Biochemist: The target is a bacterial protein with a PadR transcription regulator N-terminal domain, and the binder is a nanobody.

Target: MTQRHGFIGEFEQMVLLAVLQLGTAAYGPDISDELEQKANRRVSRGALYSSLDRLKHKGFLRWEIEGATSERGGHPKRRFEVTPAGLKALRAAHQALANLTAGLEEVLG

Starting nanobody: QVQLQESGGGLVQAGESLRLSCAASGGTSSINAMGWFRQAPGKEREFVASINFVRKTTYAMDFVKGRFTISRDNSKNTLYLQMNSLKPEDTAVYYCAALDSSVTFTSADYYEYWGQGTQVTVSS

Co-folded model of the target and the binder:
């Protein structure tokens, strides 16, 4: 049986990083803004939420439902957070990239 | 070893206020964030509010926003939770927790250091 651990694609890595950057303020629109501002990556709402759902299914992301309080009606919203498993996978991906870019700083800029 | 000790819990009537304190000691220079969790009988421990010392931010869950305020003293060794307009559903054991990370997480799984808890009981 082949071994498959914690693989995350480039865009998934960016999403997890954006969620980490936002901390406790990681809502869908904010994640979208973070990707555009920090990574120059414009993402459709559908593509973003599809990736968020996939990351949750892989166990790398979770969310809490917020905003629907008993005091007033309001639209619930999902606040996202990277799981310990997601952070472990992200660290592995980050380290692999760092190893491959070592010594290339002049070439890469 | 970081040690956390809560105090200030008690029995109060709905609508009243309490202030919880959490004294931190032992190796506290590595603590980057502190927060409050609570656990009502038969329920999972849930995040209430946090201060991140690195990012200099606070966060509180919607169910307590506007009623609870998290703060710390100038010595940075004591964390407070001011709880106003208390409701019976706020009845729980309140735990202080600390995290050695520049990112604040709301999952209890990330928090390494925990106090023993202080009981808050709100009667109607």
């Amino acid at each position: 049986m082949t071994q498959r651990h914690g693989f995350i694609g480039e865009f998934e890595q960016m999403v997890l990083l954006a969620v980490l950057q936002l901390g406790t303020a990681a809502y869908g629109p904010d994640i979208s803004d973070e990707l555009e501002q920090k990574a120059n990556r414009r993402v459709s709402r559908g593509a973003l939420y599809s990736s968020l759902d996939r990351l949750k299914h892989k166990g790398f992301l979770r969310w809490e439902i917020e905003g629907a309080t008993s005091e007033r009606g309001g639209h619930p919203k999902r606040r996202f957070e990277v799981t310990p498993a997601g952070l472990k996978a992200l660290r592995a991906a980050h380290q692999a990239l760092a190893n491959l870019t070592a010594g290339l700083e002049e070439v890469l800029g | 070893q970081v040690q956390l000790q809560e105090s200030g819990g008690g029995l109060v009537q709905a609508g009243e206020s309490l202030r919880l304190s959490c004294a931190a000691s032992g190796g506290t220079s590595s603590i980057n964030a502190m927060g409050w969790f609570r656990q009502a009988p038969g329920k999972e421990r849930e995040f209430v509010a946090s201060i991140n010392f690195v990012r200099k931010t606070t966060y509180a869950m919607d169910f307590v926003k506007g009623r609870f305020t998290i703060s710390r003293d100038n010595s940075k060794n004591t964390l407070y939770l001011q709880m106003n307009s208390l409701k019976p559903e706020d009845t729980a054991v309140y735990y202080c927790a600390a995290l050695d990370s520049s990112v604040t997480f709301t999952s209890a799984d990330y928090y390494e250091y925990w106090g023993q808890g202080t009981q808050v009981t709100v009667s109607s």

Where is the site?

Structural biologist: It spans target Leu20 and Gln21 in a helix, the Thr24 loop, strand residues including Arg62, Glu66, Arg79 and Glu81, and the stretch through Pro84. Numbering is sequential along each chain. All structures, and all gains, losses and ties, are computed rather than measured.

Biochemist: In the binder's CDR3, Thr104 rests against target Thr24, while Tyr110 contacts target Val82, Thr83 and Pro84, hydrogen-bonding to the backbone of the first two. What do p.Thr104Tyr and p.Tyr110Met do?

Structural biologist: This variant comes out behind the start in the prediction, with no reliable placement. Losing Tyr110's hydrogen bonds may contribute.

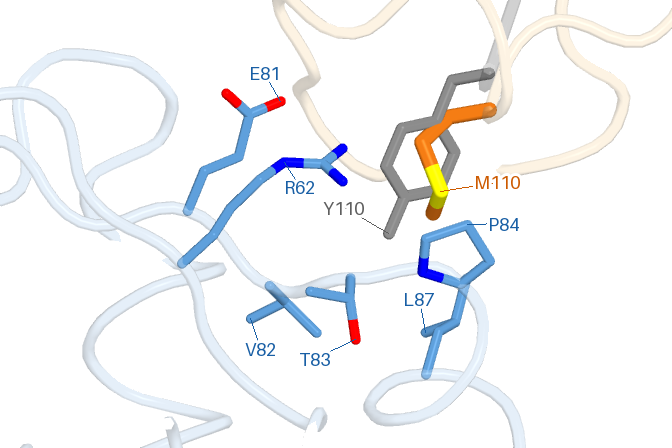
The change p.Tyr110Met near target Val82, Thr83 and Pro84, with the old side chain gray, the new orange and target residues blue. Here and below, any dashes link polar atoms that lie close in one sampled model; the description keeps to bonds found in a majority of the models.

Biochemist: Binder Tyr59, in CDR2, touches target Thr24 and hydrogen-bonds to Glu66; binder Phe105 lies against target Leu20 and Glu81. What about p.Tyr59Trp, p.Thr104Ser and p.Phe105Tyr?

Structural biologist: Together they are computed to be unfavorable. The complex is too uncertain for contacts to explain why.

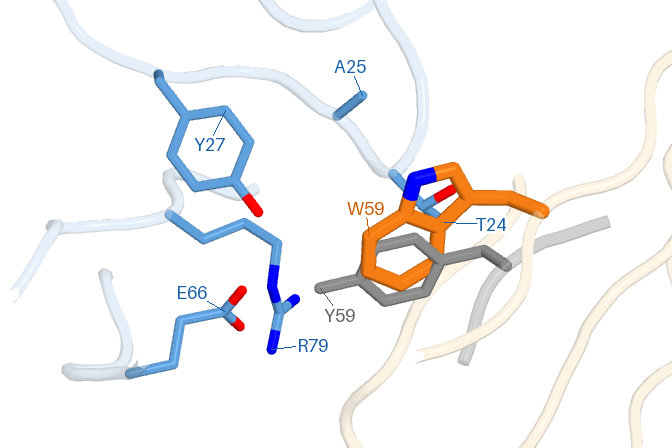
The change p.Tyr59Trp near target Thr24, Glu66 and Arg79.

Biochemist: Binder Arg55 hydrogen-bonds to target Gln21's backbone, and binder Ser107 uses its backbone to bond to target Glu81. And p.Arg55Leu, p.Tyr59Thr and p.Ser107Thr?

Structural biologist: They come out behind in the prediction, without a dependable structure. The shorter residues at 55 and 59 may not reach their partners.

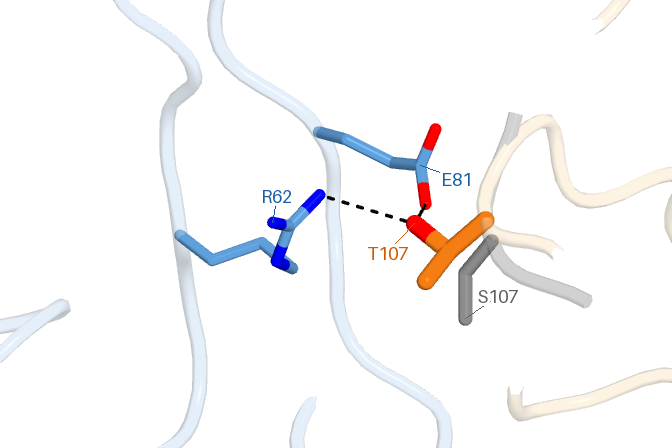
The change p.Ser107Thr beside target Arg62 and Glu81.

Biochemist: How about p.Arg55Gly, p.Thr104Pro and p.Tyr110Pro, at the contacts with target Gln21, Thr24 and Val82 through Pro84?

Structural biologist: That set is computed to be unfavorable, and its position is unresolved. Glycine loosens a backbone and proline restricts it, so both loops might change shape.

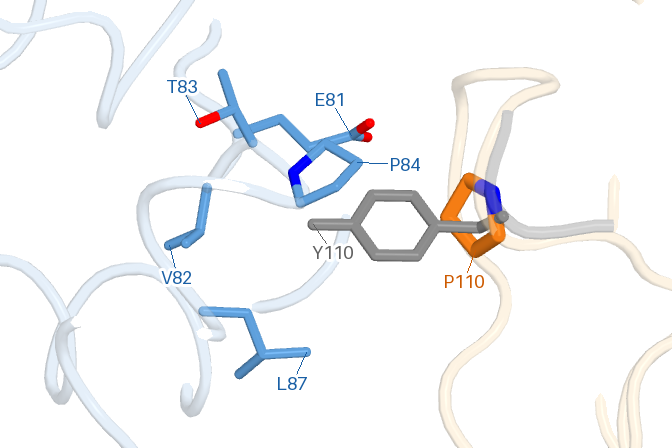
The change p.Tyr110Pro, overlaid on the earlier pose, near target Val82 and Pro84.

Biochemist: Binder Thr106 hydrogen-bonds to target Arg79 and Glu81. What if p.Thr106Leu accompanies p.Tyr59Trp?

Structural biologist: The prediction is about level, so the start stays. Both new side chains contact target Thr24 and Arg79, Leu106 keeps a backbone bond to target Glu81, and binder Ser107 gains a bond to it. These gains may offset the lost hydrogen bonds.

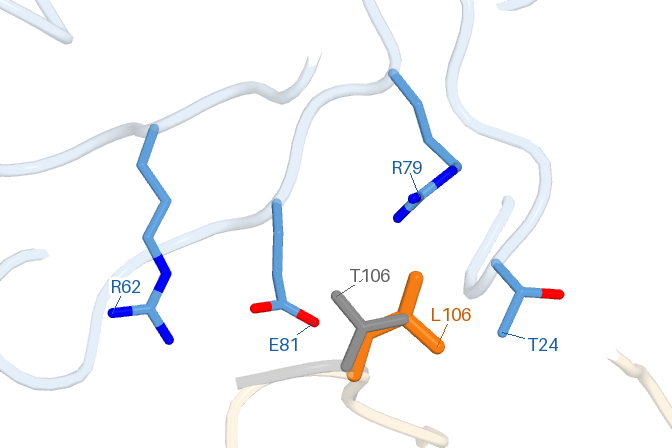
The change p.Thr106Leu among target Thr24, Arg79 and Glu81.

Biochemist: What of p.Tyr59Arg, p.Phe105Glu and p.Ser107Arg, where the old residues meet target Leu20, Thr24, Glu66 and Glu81?

Structural biologist: In the prediction they come out behind, with no trustworthy arrangement. Charge repulsion is plausible, for instance between binder Glu105 and target Glu81.

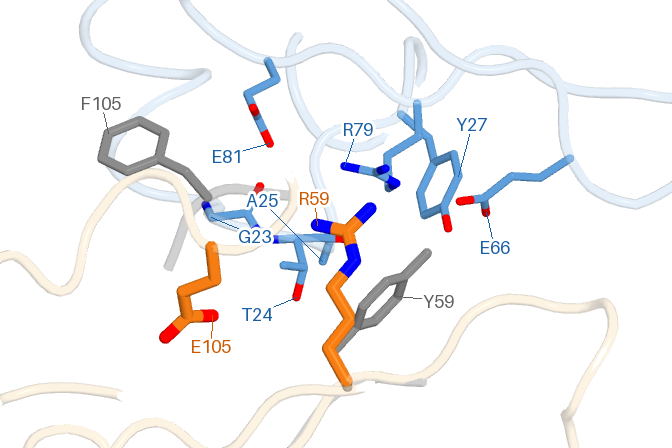
The changes p.Phe105Glu and p.Tyr59Arg, overlaid on the earlier pose, near target Thr24, Arg79 and Glu81.

Biochemist: And p.Tyr59Arg alone, replacing the ring beside target Thr24 and Glu66?

Structural biologist: It is computed to be unfavorable, and its contacts are uncertain. Although target Glu66 offers an opposite charge, target Arg79 is also nearby, and the ring's packing is probably missed.

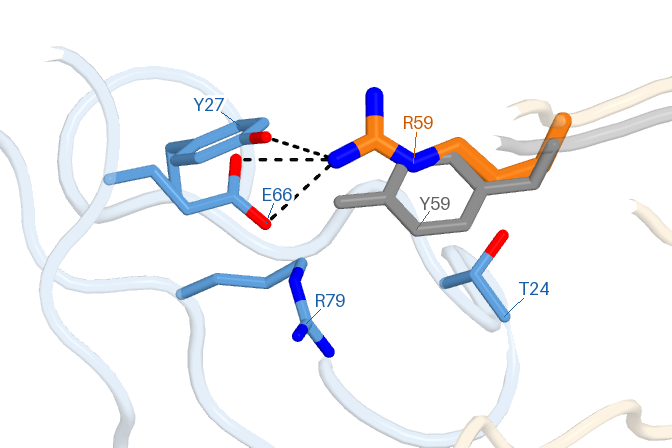
The change p.Tyr59Arg near target Glu66 and Arg79.

Biochemist: What about p.Tyr59Phe, at that same contact with target Thr24 and Glu66?

Structural biologist: It comes out ahead in the prediction and becomes the best design so far. Phe59 gives up the hydrogen bond and lies against target Thr24 and Arg79, suggesting that the ring matters more than the hydroxyl.

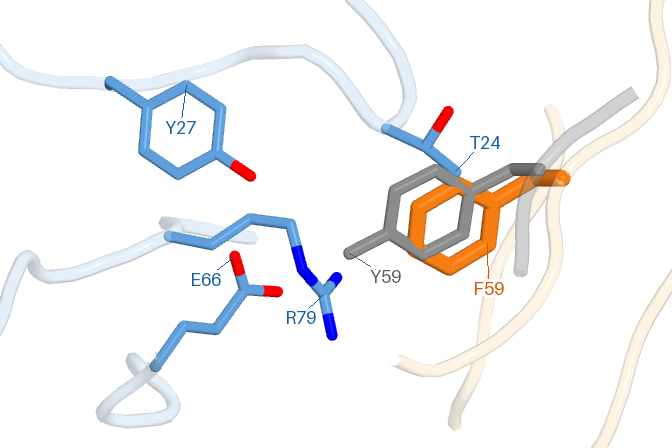
The change p.Tyr59Phe near target Thr24, Glu66 and Arg79.

Biochemist: From there, what happens with p.Phe59Arg and p.Tyr110Ile, replacing that ring and the one against target Thr83 and Pro84?

Structural biologist: The pair is computed to be strongly unfavorable. No reliable complex emerges, perhaps because two aromatic contacts disappear together.

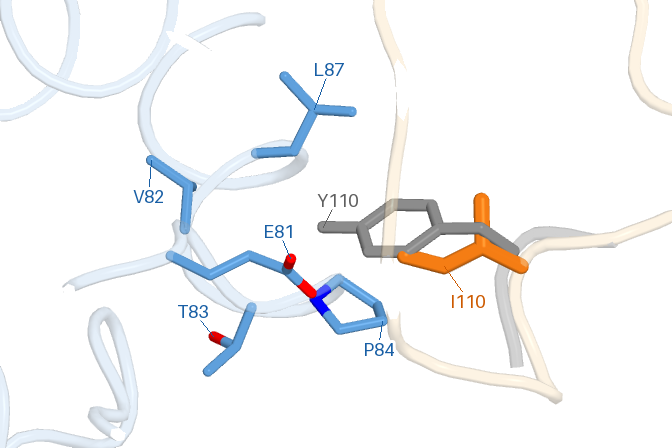
The change p.Tyr110Ile, overlaid on the earlier pose, near target Thr83 and Pro84.

Biochemist: And p.Phe59His, p.Phe105Trp and p.Ser107Tyr, at the contacts with target Leu20, Thr24, Arg79 and Glu81?

Structural biologist: This variant comes out behind in the prediction and cannot be placed with confidence. Larger side chains might crowd target Glu81.

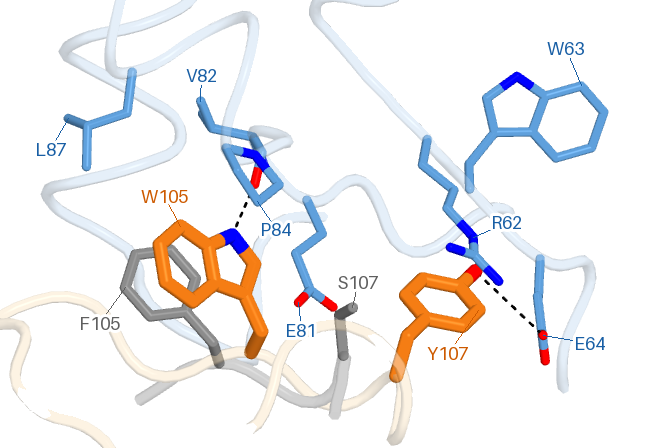
The changes p.Phe105Trp and p.Ser107Tyr near target Arg62 and Glu81.

Biochemist: Binder Asp100 has no steady target partner, and Thr106 now bonds only to target Glu81. What do p.Asp100Asn and p.Thr106Ala do?

Structural biologist: They are computed to be favorable, and both carry forward. Ala106 retains the backbone bond to target Glu81, so threonine's hydroxyl seems dispensable. Binder Phe47 gains contact with target Thr24, binder Phe59 with target Ala25, and binder Arg55 adds a bond to target Gln21. The interface may settle differently, though neither change can be credited alone.

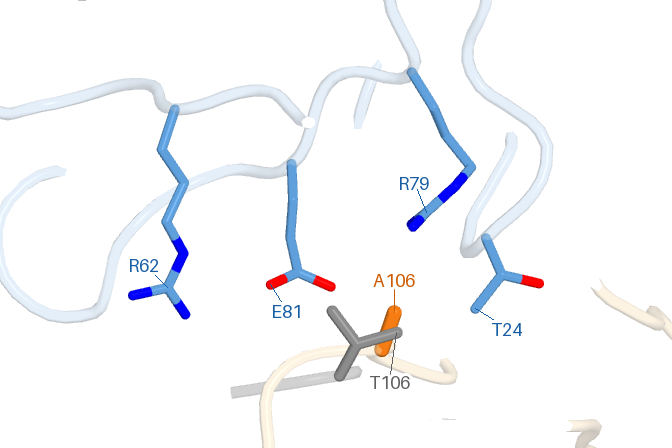
The change p.Thr106Ala near target Arg79 and Glu81.

Biochemist: Binder Ser107 now hydrogen-bonds to target Arg62 and Glu81, while binder Thr104 still touches target Thr24. How do p.Thr104Gly and p.Ser107Asn fare?

Structural biologist: They come out far behind in the prediction, with no clear docking. Glycine may loosen CDR3, and asparagine may fit serine's space poorly.

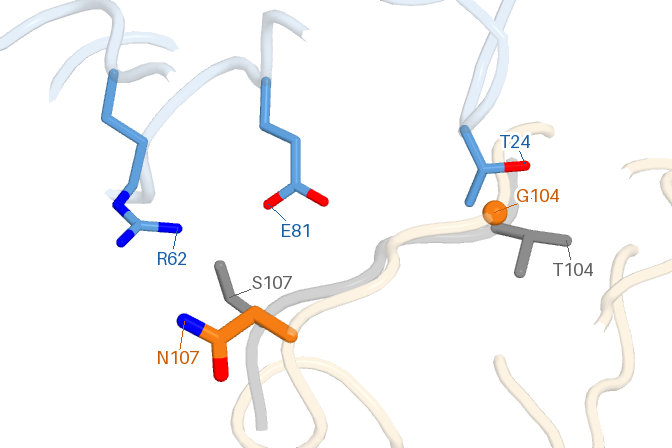
The changes p.Ser107Asn and p.Thr104Gly near target Thr24, Arg62 and Glu81.

Biochemist: What about p.Tyr110Val alone, where tyrosine bonds to the backbone of target Val82 and Thr83?

Structural biologist: It is computed to be strongly unfavorable. Val110 still touches target Pro84, but both hydrogen bonds vanish. Here tyrosine's reach and hydroxyl appear important.

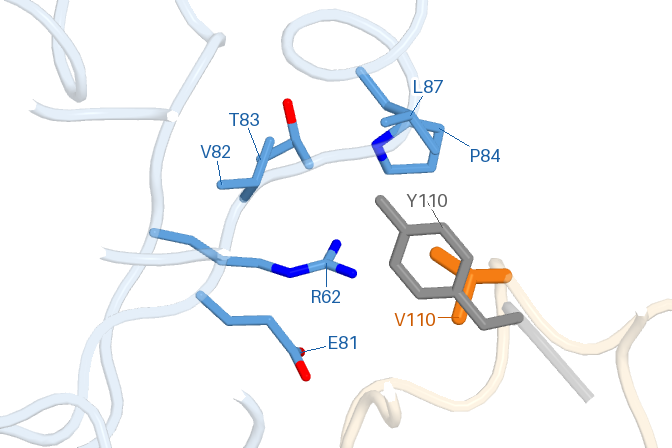
The change p.Tyr110Val beside target Val82, Thr83 and Pro84.

Biochemist: In CDR2, Ser50 only grazes target Thr24, and binder Asn52 and Lys56 lack steady target contacts. What of p.Ser50Asn, p.Asn52Ser and p.Lys56Arg?

Structural biologist: This variant comes out far ahead in the prediction, and all three changes are kept. Asn50 hydrogen-bonds to target Thr24, and binder Thr104 trades packing for bonds to that residue's side chain and backbone. Binder Met61 loses contact with target Arg79. Asparagine's longer reach may complete a polar network, but its effect is not isolated.

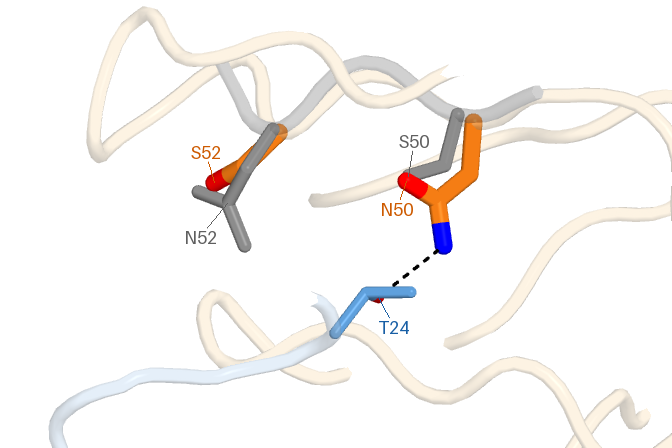
The changes p.Ser50Asn and p.Asn52Ser near target Thr24.

Biochemist: Binder Asn50 and Arg55 bond to target Thr24 and Gln21 respectively, and binder Asp109 forms a salt bridge with target Arg62. And p.Asn50Met, p.Arg55Asp and p.Asp109Glu?

Structural biologist: The combination is computed to be strongly unfavorable, leaving the geometry uncertain. Methionine cannot replace asparagine's hydrogen bonding, and aspartate lacks arginine's reach; either could contribute, as could the longer acid at 109.

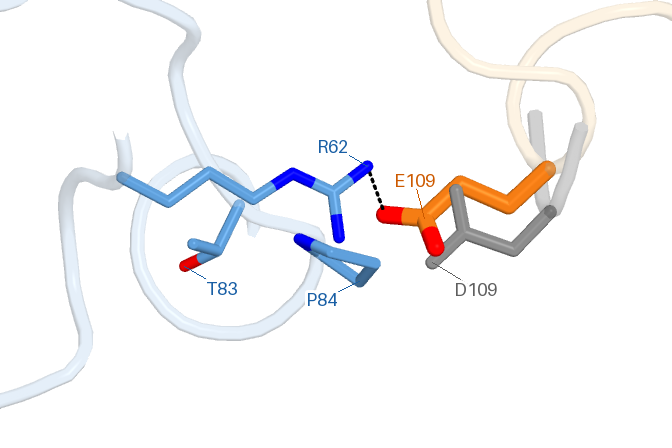
The change p.Asp109Glu near target Arg62.

Biochemist: Binder Phe59 sits against target Thr24, Ala25 and Arg79. What does p.Phe59Asp do?

Structural biologist: It comes out far behind in the prediction. Asp59 touches and hydrogen-bonds to target Thr24, but binder Asn50 and Thr104 lose their bonds to it. The ring probably supports that network.

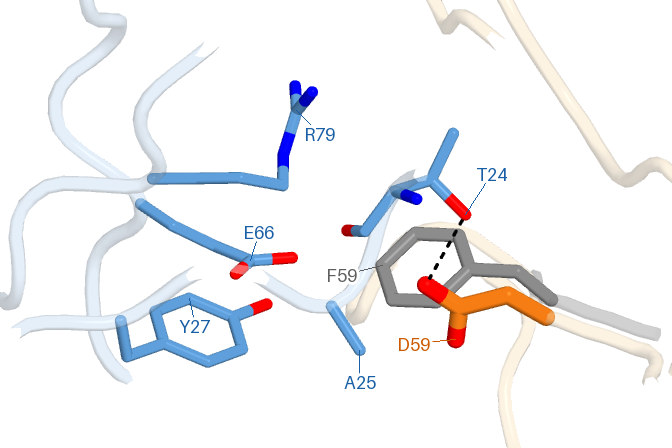
The change p.Phe59Asp near target Thr24, Ala25 and Arg79.

Biochemist: Which design is best overall?

Structural biologist: The one carrying p.Ser50Asn, p.Asn52Ser, p.Lys56Arg, p.Tyr59Phe, p.Asp100Asn and p.Thr106Ala. It comes out far ahead of the start in the prediction, with a confidently modelled interface.

Final nanobody: QVQLQESGGGLVQAGESLRLSCAASGGTSSINAMGWFRQAPGKEREFVANISFVRRTTFAMDFVKGRFTISRDNSKNTLYLQMNSLKPEDTAVYYCAALNSSVTFASADYYEYWGQGTQVTVSS

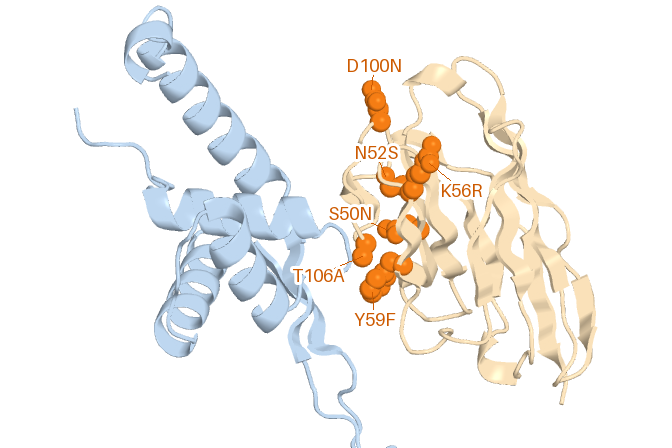
The final complex, target pale blue and binder pale orange, with side chains that differ from the start as orange spheres.

Biochemist: What does this target want from a binder?

Structural biologist: The predictions favor surrounding target Thr24 with an uncharged ring at binder position 59 and hydrogen-bonding side chains at 50 and 104. They also favor binder Tyr110 reaching the backbone of target Val82 and Thr83. Only positions 59 and 110 were changed alone, so the evidence is firmest there.

The favored design also places binder Arg55 at target Gln21, hydrophobic binder Val103 and Phe105 against target Leu20, small binder Ala106 and Ser107 at target Glu81, and acidic binder Asp109 opposite target Arg62. The predictions argue against charge at 59 and a short aliphatic residue at 110, and more tentatively against glycine or proline at CDR3 contacts and extra bulk at 107.